The site on the TetR family transcriptional regulator C-terminal domain-containing protein from Mycetocola saprophilus posed a problem of mixed chemistry. Its largely helical surface interspersed nonpolar side chains with charged and polar ones, so a binder had to cover hydrocarbon without stranding groups that need water or a hydrogen-bonding partner. All structures and binding outcomes below were computed, and none was measured.

Target sequence: MQRCPLPHCLQNLFTLTAEVQTDSLRDTGAITGCLFGNLALEMRGQDEVIRDRLQVIFEEQLDLIEAALTQAVQTGDLAPSLVPARDTARALVAQLEGLVLFAKVFNDPAQLDRLWITSLNILGTTGAAPVTPATPEVGTPAS

Starting binder sequence: DDDDDDDEEEEEEEEEEELEELLEKIVKRNKLVLDVLIEKGLGDVDELRHQFKQEIRIQRALVKAARNA

Predicted starting complex, target first:
């Protein structure tokens, strides 16, 4: 199985997300959004069984992403973060769901074009990964 | 000394089987939501099935991204 650095794998996921919404627009005339996100906004408070099942679904997504972030730091694909990996996972899922919601609200899949670049901010990468700090050592204590 | 190729094929088959088992669990859990919606009459069945199919595509990609990281 080929390894995929997590940022690249996430980019592929976001591309597929945009394709799914574009396909829905083409096939039905409307962007349908995320089934589980729609349910969370529209009916979670109205049905306890749906609420509980949605919690399990999102917890499983968060577990998967948290584990992947932890592994990516261990393998060096991501720099360590000041926030726990689960908080980063929550931010990624929230952004994905929110931009899918905007695509649905505006009936426009272009709302998803920024998923990748804004996810770099959440991951703590700005697209300009620092070159190993070769700054002059003036004022830097030796450790 | 040529046994390395066989070992790599067995490891890839085991990893693929584990991935498919995880995907089956996720699909089954997500389908429980669909079944509840249909049972309670909370939406158009064809629209719900369409959305579920698309969500499964996303979930499979998420699992692959997480496992291949």
């Amino acid at each position: 199985m080929q390894r995929c650095p997590l940022p690249h794998c996430l980019q592929n996921l976001f591309t597929l997300t945009a394709e799914v919404q574009t396909d829905s627009l083409r096939d039905t005339g409307a962007i349908t959004g995320c089934l589980f996100g729609n349910l969370a906004l529209e009916m979670r408070g109205q049905d306890e069984v749906i609420r509980d099942r949605l919690q399990v679904i999102f917890e499983e997504q968060l577990d998967l992403i948290e584990a992947a972030l932890t592994q990516a730091v261990q393998t060096g694909d991501l720099a360590p973060s000041l926030v726990p990996a689960r908080d980063t996972a929550r931010a990624l899922v929230a952004q994905l769901e929110g931009l899918v919601l905007f695509a649905k609200v505006f009936n426009d899949p272009a709302q998803l074009d920024r998923l990748w670049i804004t996810s770099l901010n959440i991951l703590g990468t700005t697209g300009a990964a620092p070159v190993t700090p070769a700054t002059p050592e003036v004022g830097t204590p030796a450790s | 000394d040529d046994d390395d190729d066989d070992d790599e094929e067995e490891e890839e088959e085991e990893e693929e089987e584990e991935l498919e088992e995880l995907l089956e669990k996720i699909v089954k859990r997500n389908k429980l939501v669909l079944d509840v919606l249909i049972e309670k009459g909370l939406g158009d069945v064809d629209e719900l099935r369409h959305q579920f199919k698309q969500e499964i595509r996303i979930q499979r990609a998420l699992v692959k991204a997480a496992r291949n990281a």

The starting design, a 69-residue minibinder with two helices, served as the first template. Each mutant was compared with the template, meaning the best design obtained up to that point.

## Mutant 1: positions 29, 50 and 65

With R29Y, H50M and A65E installed, the binder was predicted to be far inferior. Binder Arg29 had formed a salt bridge with target Glu60, binder Ala65 had rested against target Cys9, and binder His50 had lacked a stable partner. The mutant could not be placed reliably on the target. Losing an ion pair and forcing a carboxylate against a nonpolar surface were both plausible causes, but could not be separated.

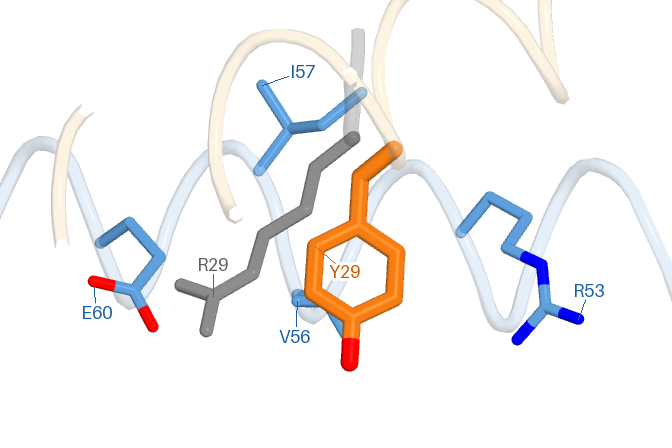
R29Y, with the old side chain gray, the new one orange, and target Arg53, Val56, Ile57 and Glu60 blue. Each close-up shows one of several predicted models, with close polar atoms joined by dashes; the text goes by what most predictions agree on, which may be fewer bonds.

## Mutant 2: positions 15, 40 and 55

The changes E15I, K40R and E55S were together neutral with respect to predicted affinity. Binder Arg40 preserved the lysine's salt bridge to target Asp47, and binder Ser55, like the glutamate, lay against target Phe36. Binder position 15 lost only a marginal contact with target Met1. The main interactions thus survived, and the template was kept.

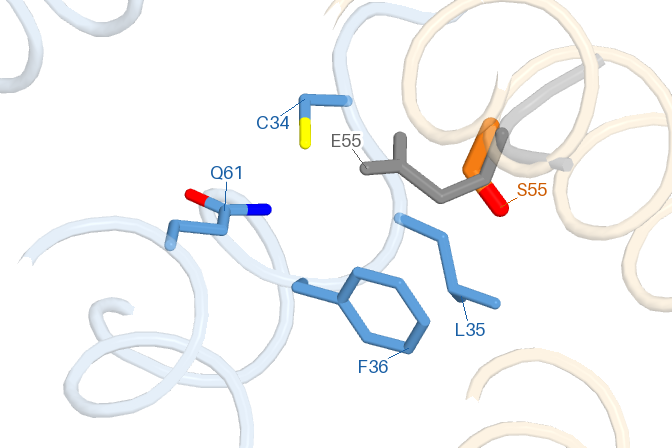
E55S beside target Cys34, Leu35, Phe36 and Gln61.

## Mutant 3: positions 29 and 69

For R29K with A69V, the prediction was no real change from the template. Binder Lys29 maintained the salt bridge to target Glu60 and also engaged target Arg53, suggesting that either cation could serve. At the binder's C terminus, Val69 retained the alanine's contacts with target Leu6 and Gln71 and reached target Ala68, without net benefit.

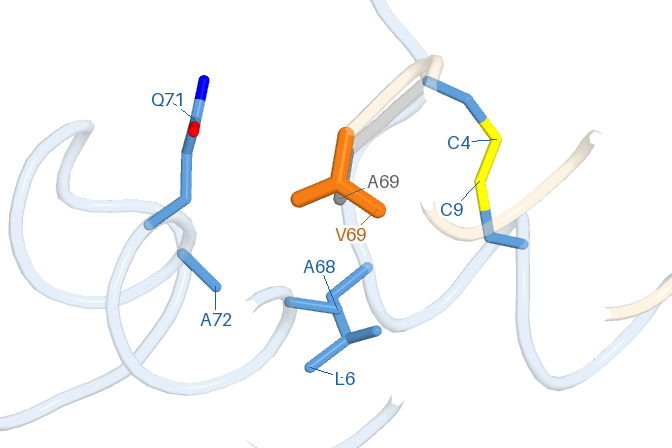
A69V among target Cys4, Leu6, Cys9, Ala68 and Gln71.

## Mutant 4: position 54

Under Q54L, computed affinity scarcely moved. Glutamine and leucine at this position in the binder's second helix both leaned on target Val20. The more hydrophobic residue found no additional partner and was not adopted.

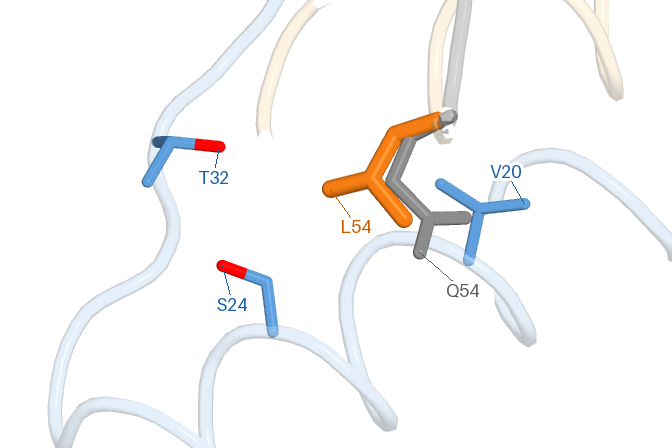
Q54L near target Val20, Ser24 and Thr32.

## Mutant 5: position 55

With E55N installed, the model gave an equivalent binder. The shorter, uncharged asparagine still met target Phe36, although binder Phe52 slipped off target Leu35. As with serine, a negative charge at binder position 55 appeared dispensable in this template.

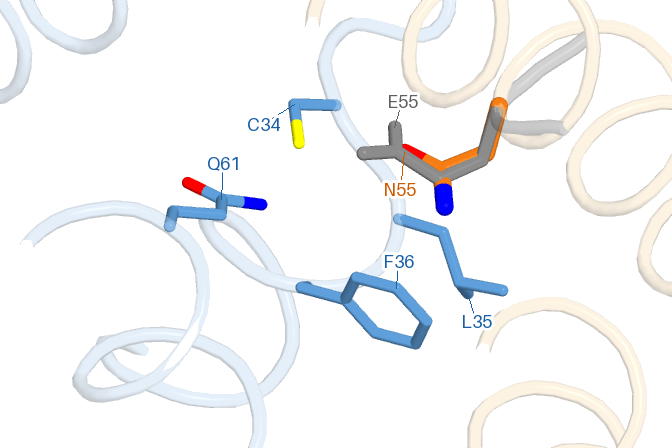
E55N beside target Cys34, Leu35 and Phe36.

## Mutant 6: position 62

The L62M change enhanced predicted affinity. Binder Leu62 had sat among target Leu13, Gln61 and Ile65; methionine kept these neighbours and added target Leu64. Its unbranched, flexible chain probably fitted this mostly nonpolar patch more closely. Binder Ala61 also met target Leu13, while binder Asn30 and Val33 lost contact with target Phe36. This mutant became the template.

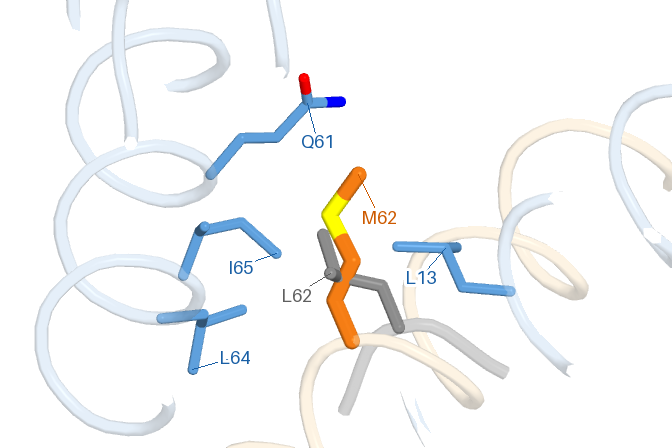
L62M among target Leu13, Gln61, Leu64 and Ile65.

## Mutant 7: positions 48, 62 and 69

The combination of L48I, M62I and A69N was computed to be level with the template. Binder position 48 only grazed target Leu35 with either side chain. Binder Ile62 gave up target Ile65, whereas binder Asn69 replaced the alanine's faint contacts by touching target Leu6 and making a backbone hydrogen bond to target Gln71. Loss and gain may have cancelled, and Met62 stayed.

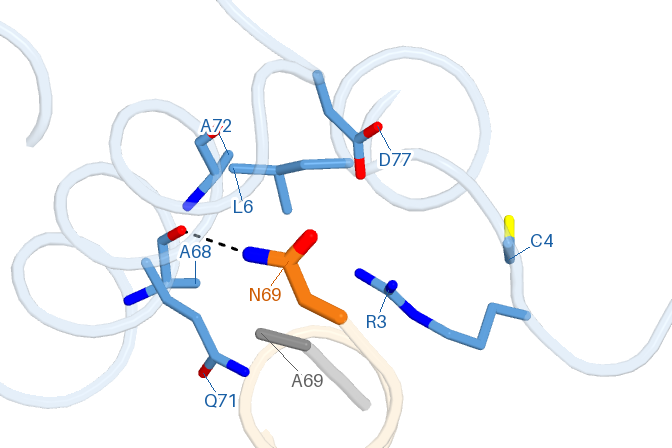
A69N near target Arg3, Cys4, Leu6 and Gln71.

## Mutant 8: positions 36, 40 and 54

Under V36L, K40R and Q54N, modelled affinity moved upward. Binder Leu36 extended the valine's contact with target Ile50 to Val49, and binder Arg40 held the salt bridge to target Asp47. Binder Asn54 stayed against target Val20 while adding a hydrogen bond to target Ser24, which binder His50 now also engaged. Since K40R had appeared in a neutral mutant, the larger aliphatic chain and the new hydrogen bonds were likelier contributors, though neither was isolated. All three changes entered the template.

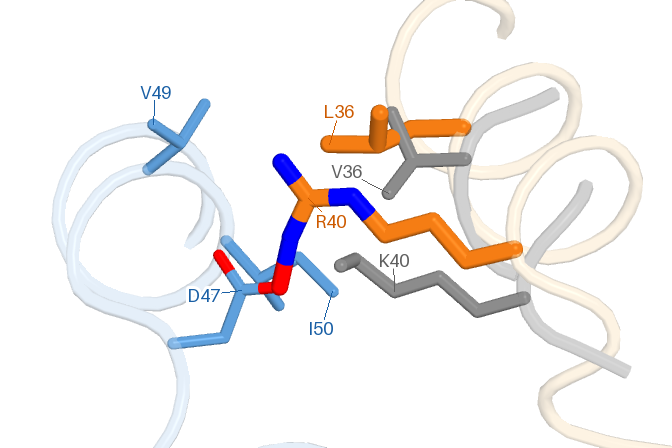
V36L and K40R facing target Asp47, Val49 and Ile50.

## Mutant 9: positions 15, 62 and 66

With E15Q, M62L and A66R installed, the binder was expected to prove inferior. Binder Leu62 touched target Ile65 in place of Leu64. Binder Arg66 kept the alanine's contact with target Leu64 and reached target Ala67, but found no counter-charge, while binder Gln15 had no lasting partner. Reversing the earlier methionine change probably contributed, and a bulky cation on a nonpolar surface may have added to the cost.

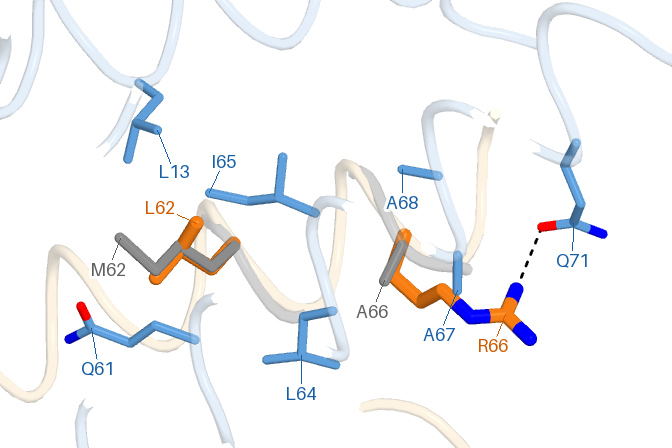
M62L and A66R against target Leu13, Gln61, Leu64, Ile65 and Ala67.

## Mutant 10: positions 33, 37 and 59

The changes V33F, L37F and Q59F together reduced predicted affinity. Every ring enlarged its footprint: binder Phe33 spread from target Arg53 to Val56 and Ile57, binder Phe37 from target Leu39 to Phe36 and Ile50, and binder Phe59 covered target Ile57, Glu60, Gln61 and Leu64, where glutamine had been peripheral. However, binder Asn30 lost target Phe36 and Ile57, and binder Leu36 lost target Val49. The rings may have crowded an already fitted surface, and none was retained.

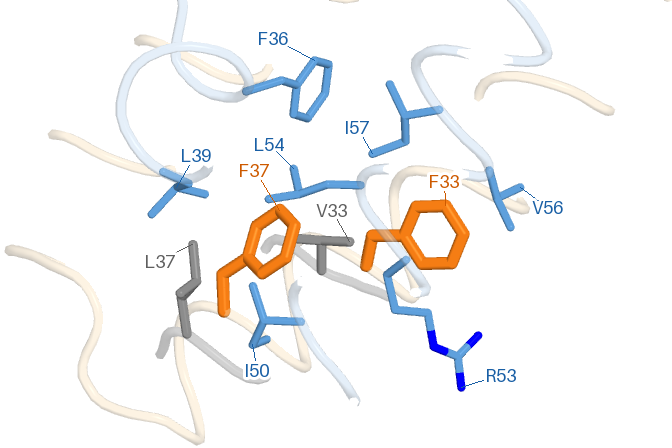
L37F and V33F against target Phe36, Leu39, Ile50, Arg53, Val56 and Ile57.

## Mutant 11: positions 50 and 69

For H50R with A69V, the prediction was an improvement on the template. Binder His50 had hydrogen-bonded to target Ser24; arginine kept that bond, added one to target Thr32 and lay along target Thr28. A long side chain with several donors seemed well suited to this cluster of hydroxyls. Binder Val69, like the alanine, only brushed the target's N-terminal region, although neighbouring Asn68 gained a backbone hydrogen bond with target Cys4. Arginine was the likelier contributor, and both changes were carried forward.

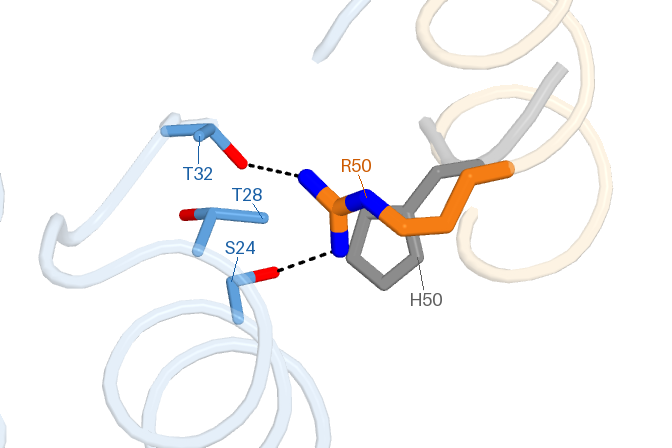
H50R beside target Ser24, Thr28 and Thr32.

## Mutant 12: positions 59 and 65

Under Q59L and A65V, computed affinity rose. Binder Ala65 had made only glancing contacts, whereas valine settled against target Cys9, Leu13 and Ile65, apparently filling nonpolar space that a methyl group left open. Binder Leu59 remained marginal, like the glutamine. Elsewhere, binder Ile26 gained target Leu64 as binder Met62 lost target Leu64 and Ile65. The contacts pointed to the valine without isolating it, and both changes joined the template.

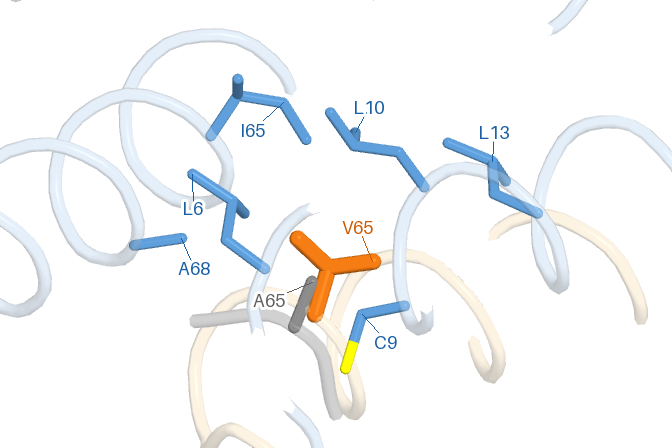
A65V among target Leu6, Cys9, Leu10, Leu13 and Ile65.

## Mutant 13: positions 15, 52 and 55

With E15I, F52Y and E55A installed, the model gave an inferior binder. In this template, binder Glu55 lay against target Cys34, Leu35 and Phe36 and hydrogen-bonded to the Leu35 backbone; alanine retained only Phe36. Binder Tyr52 kept target Leu35 but lost the phenylalanine's contact with target Phe36, and binder position 15 stayed peripheral. Weaker engagement of this target loop was the probable cause, although serine and asparagine had been tolerated at position 55 before that hydrogen bond appeared.

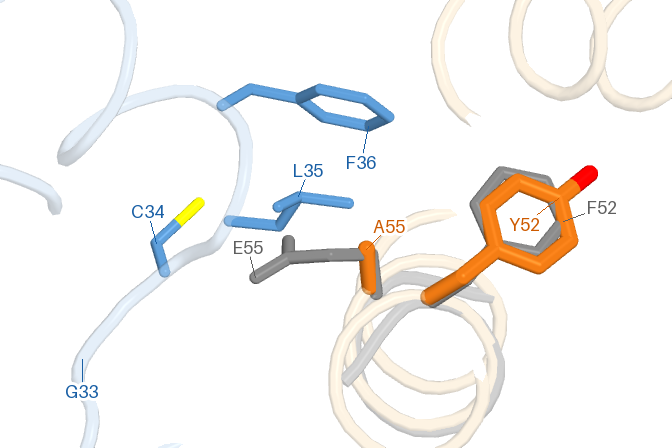
E55A and F52Y beside target Gly33, Cys34, Leu35 and Phe36.

## Mutant 14: positions 8 and 61

The changes E8D and A61M were neutral with respect to predicted affinity. Binder position 8 had no persistent partner with either acid. Binder Met61 extended the alanine's contact with target Leu13 to Asn12 and Leu16. The contacts did not explain why this brought no gain, and the template stood.

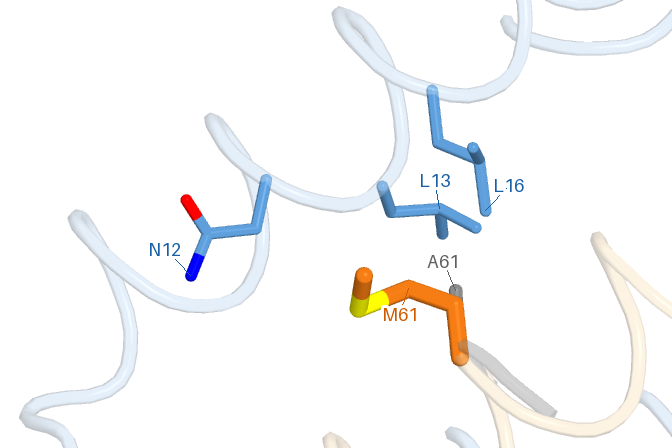
A61M against target Asn12, Leu13 and Leu16.

## Mutant 15: positions 14 and 30

For E14A with N30I, the prediction was a regression from the template. Binder position 14 remained off the interface, and binder Ile30 touched target Phe36 and Ile57 just as asparagine had. However, binder Val33 lost both of those partners, and binder Ile26 lost target Leu64. The β-branched isoleucine may have displaced its neighbours despite matching the nonpolar surroundings, though E14A could not be excluded as a cause.

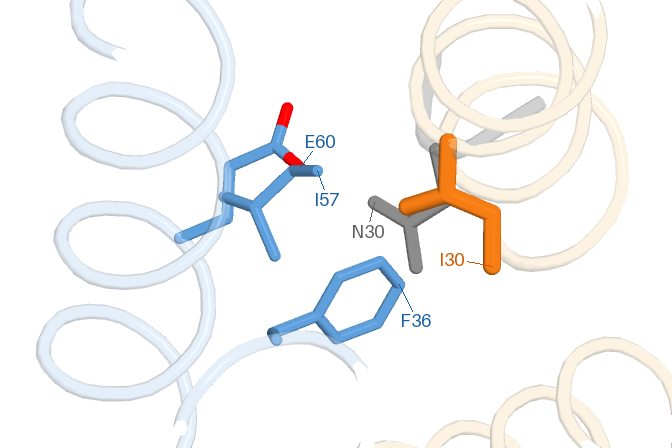
N30I near target Phe36, Ile57 and Glu60.

## Mutant 16: positions 32 and 68

Under L32E and N68P, modelled affinity moved downward. Binder Glu32 turned the leucine's contact with target Arg53 into a salt bridge, but binder Leu36 came away from target Val49 and Ile50. Binder Pro68 still touched target Cys4, yet lost the asparagine's hydrogen bonds to the Cys4 backbone and to target Gln71. Proline has no amide hydrogen to donate and restricts the backbone, and the new ion pair apparently did not repay these losses.

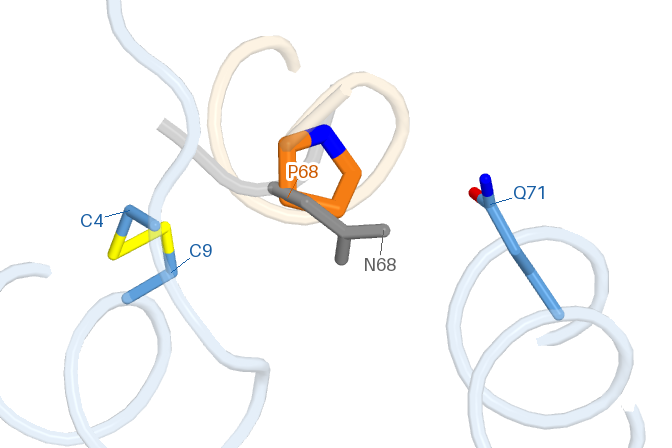
N68P near target Cys4, Cys9 and Gln71.

## Mutant 17: position 61

With A61I installed, the binder was predicted to be equivalent. Isoleucine added target Leu16 to the alanine's contact with target Leu13, and binder Arg67 and Asn68 made new contacts with target Gln71. As with methionine, extra bulk at binder position 61 was accommodated without reward, so alanine was kept.

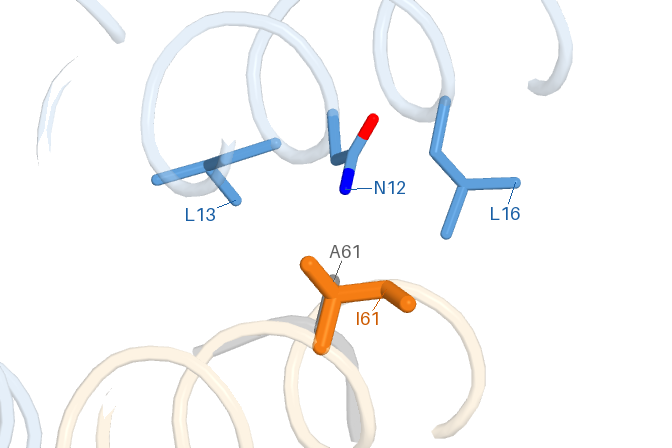
A61I against target Asn12, Leu13 and Leu16.

## The resulting design

The best design overall was mutant 12, which carried V36L, K40R, H50R, Q54N, Q59L, L62M, A65V and A69V. It was predicted to bind far better than the starting design, and its interface was modelled with confidence.

Final binder sequence: DDDDDDDEEEEEEEEEEELEELLEKIVKRNKLVLDLLIERGLGDVDELRRQFKNEIRILRAMVKVARNV

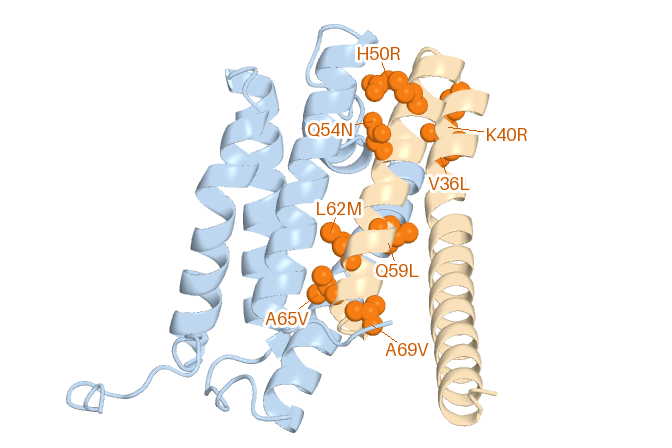
The final complex, with the target pale blue, the binder pale orange and side chains differing from the start as orange spheres.

The predictions favored moderately sized nonpolar side chains over the target's hydrophobic patches: binder Met62 and Val65 around target Leu13, binder Leu36 against target Val49 and Ile50, and binder Phe52 on target Leu35 and Phe36. Binder Ile58 covered target Leu16, Thr17 and Val20 but was never varied. Only the methionine's advantage was shown in isolation.

Around these patches, the preferred design placed cations at binder positions 29 and 40, opposite target Glu60 and Asp47, and hydrogen-bonding side chains at 50 and 54, facing target Ser24 and its neighbouring threonines. Binder Glu55 and Asn68 bonded to the target backbone at Leu35 and Cys4, while binder Asn30 and Val33 fitted against target Phe36 and Ile57.

With the caveat that each unfavorable mutant combined several changes, the predictions argued against removing the cation at binder position 29, placing charges at 32, 65 or 66, and introducing phenylalanines together at 33, 37 and 59. They likewise disfavored isoleucine at 30, tyrosine at 52 with alanine at 55, and proline at 68. Added contact alone was not enough, and the favored designs extended the fit while keeping the main polar pairings intact.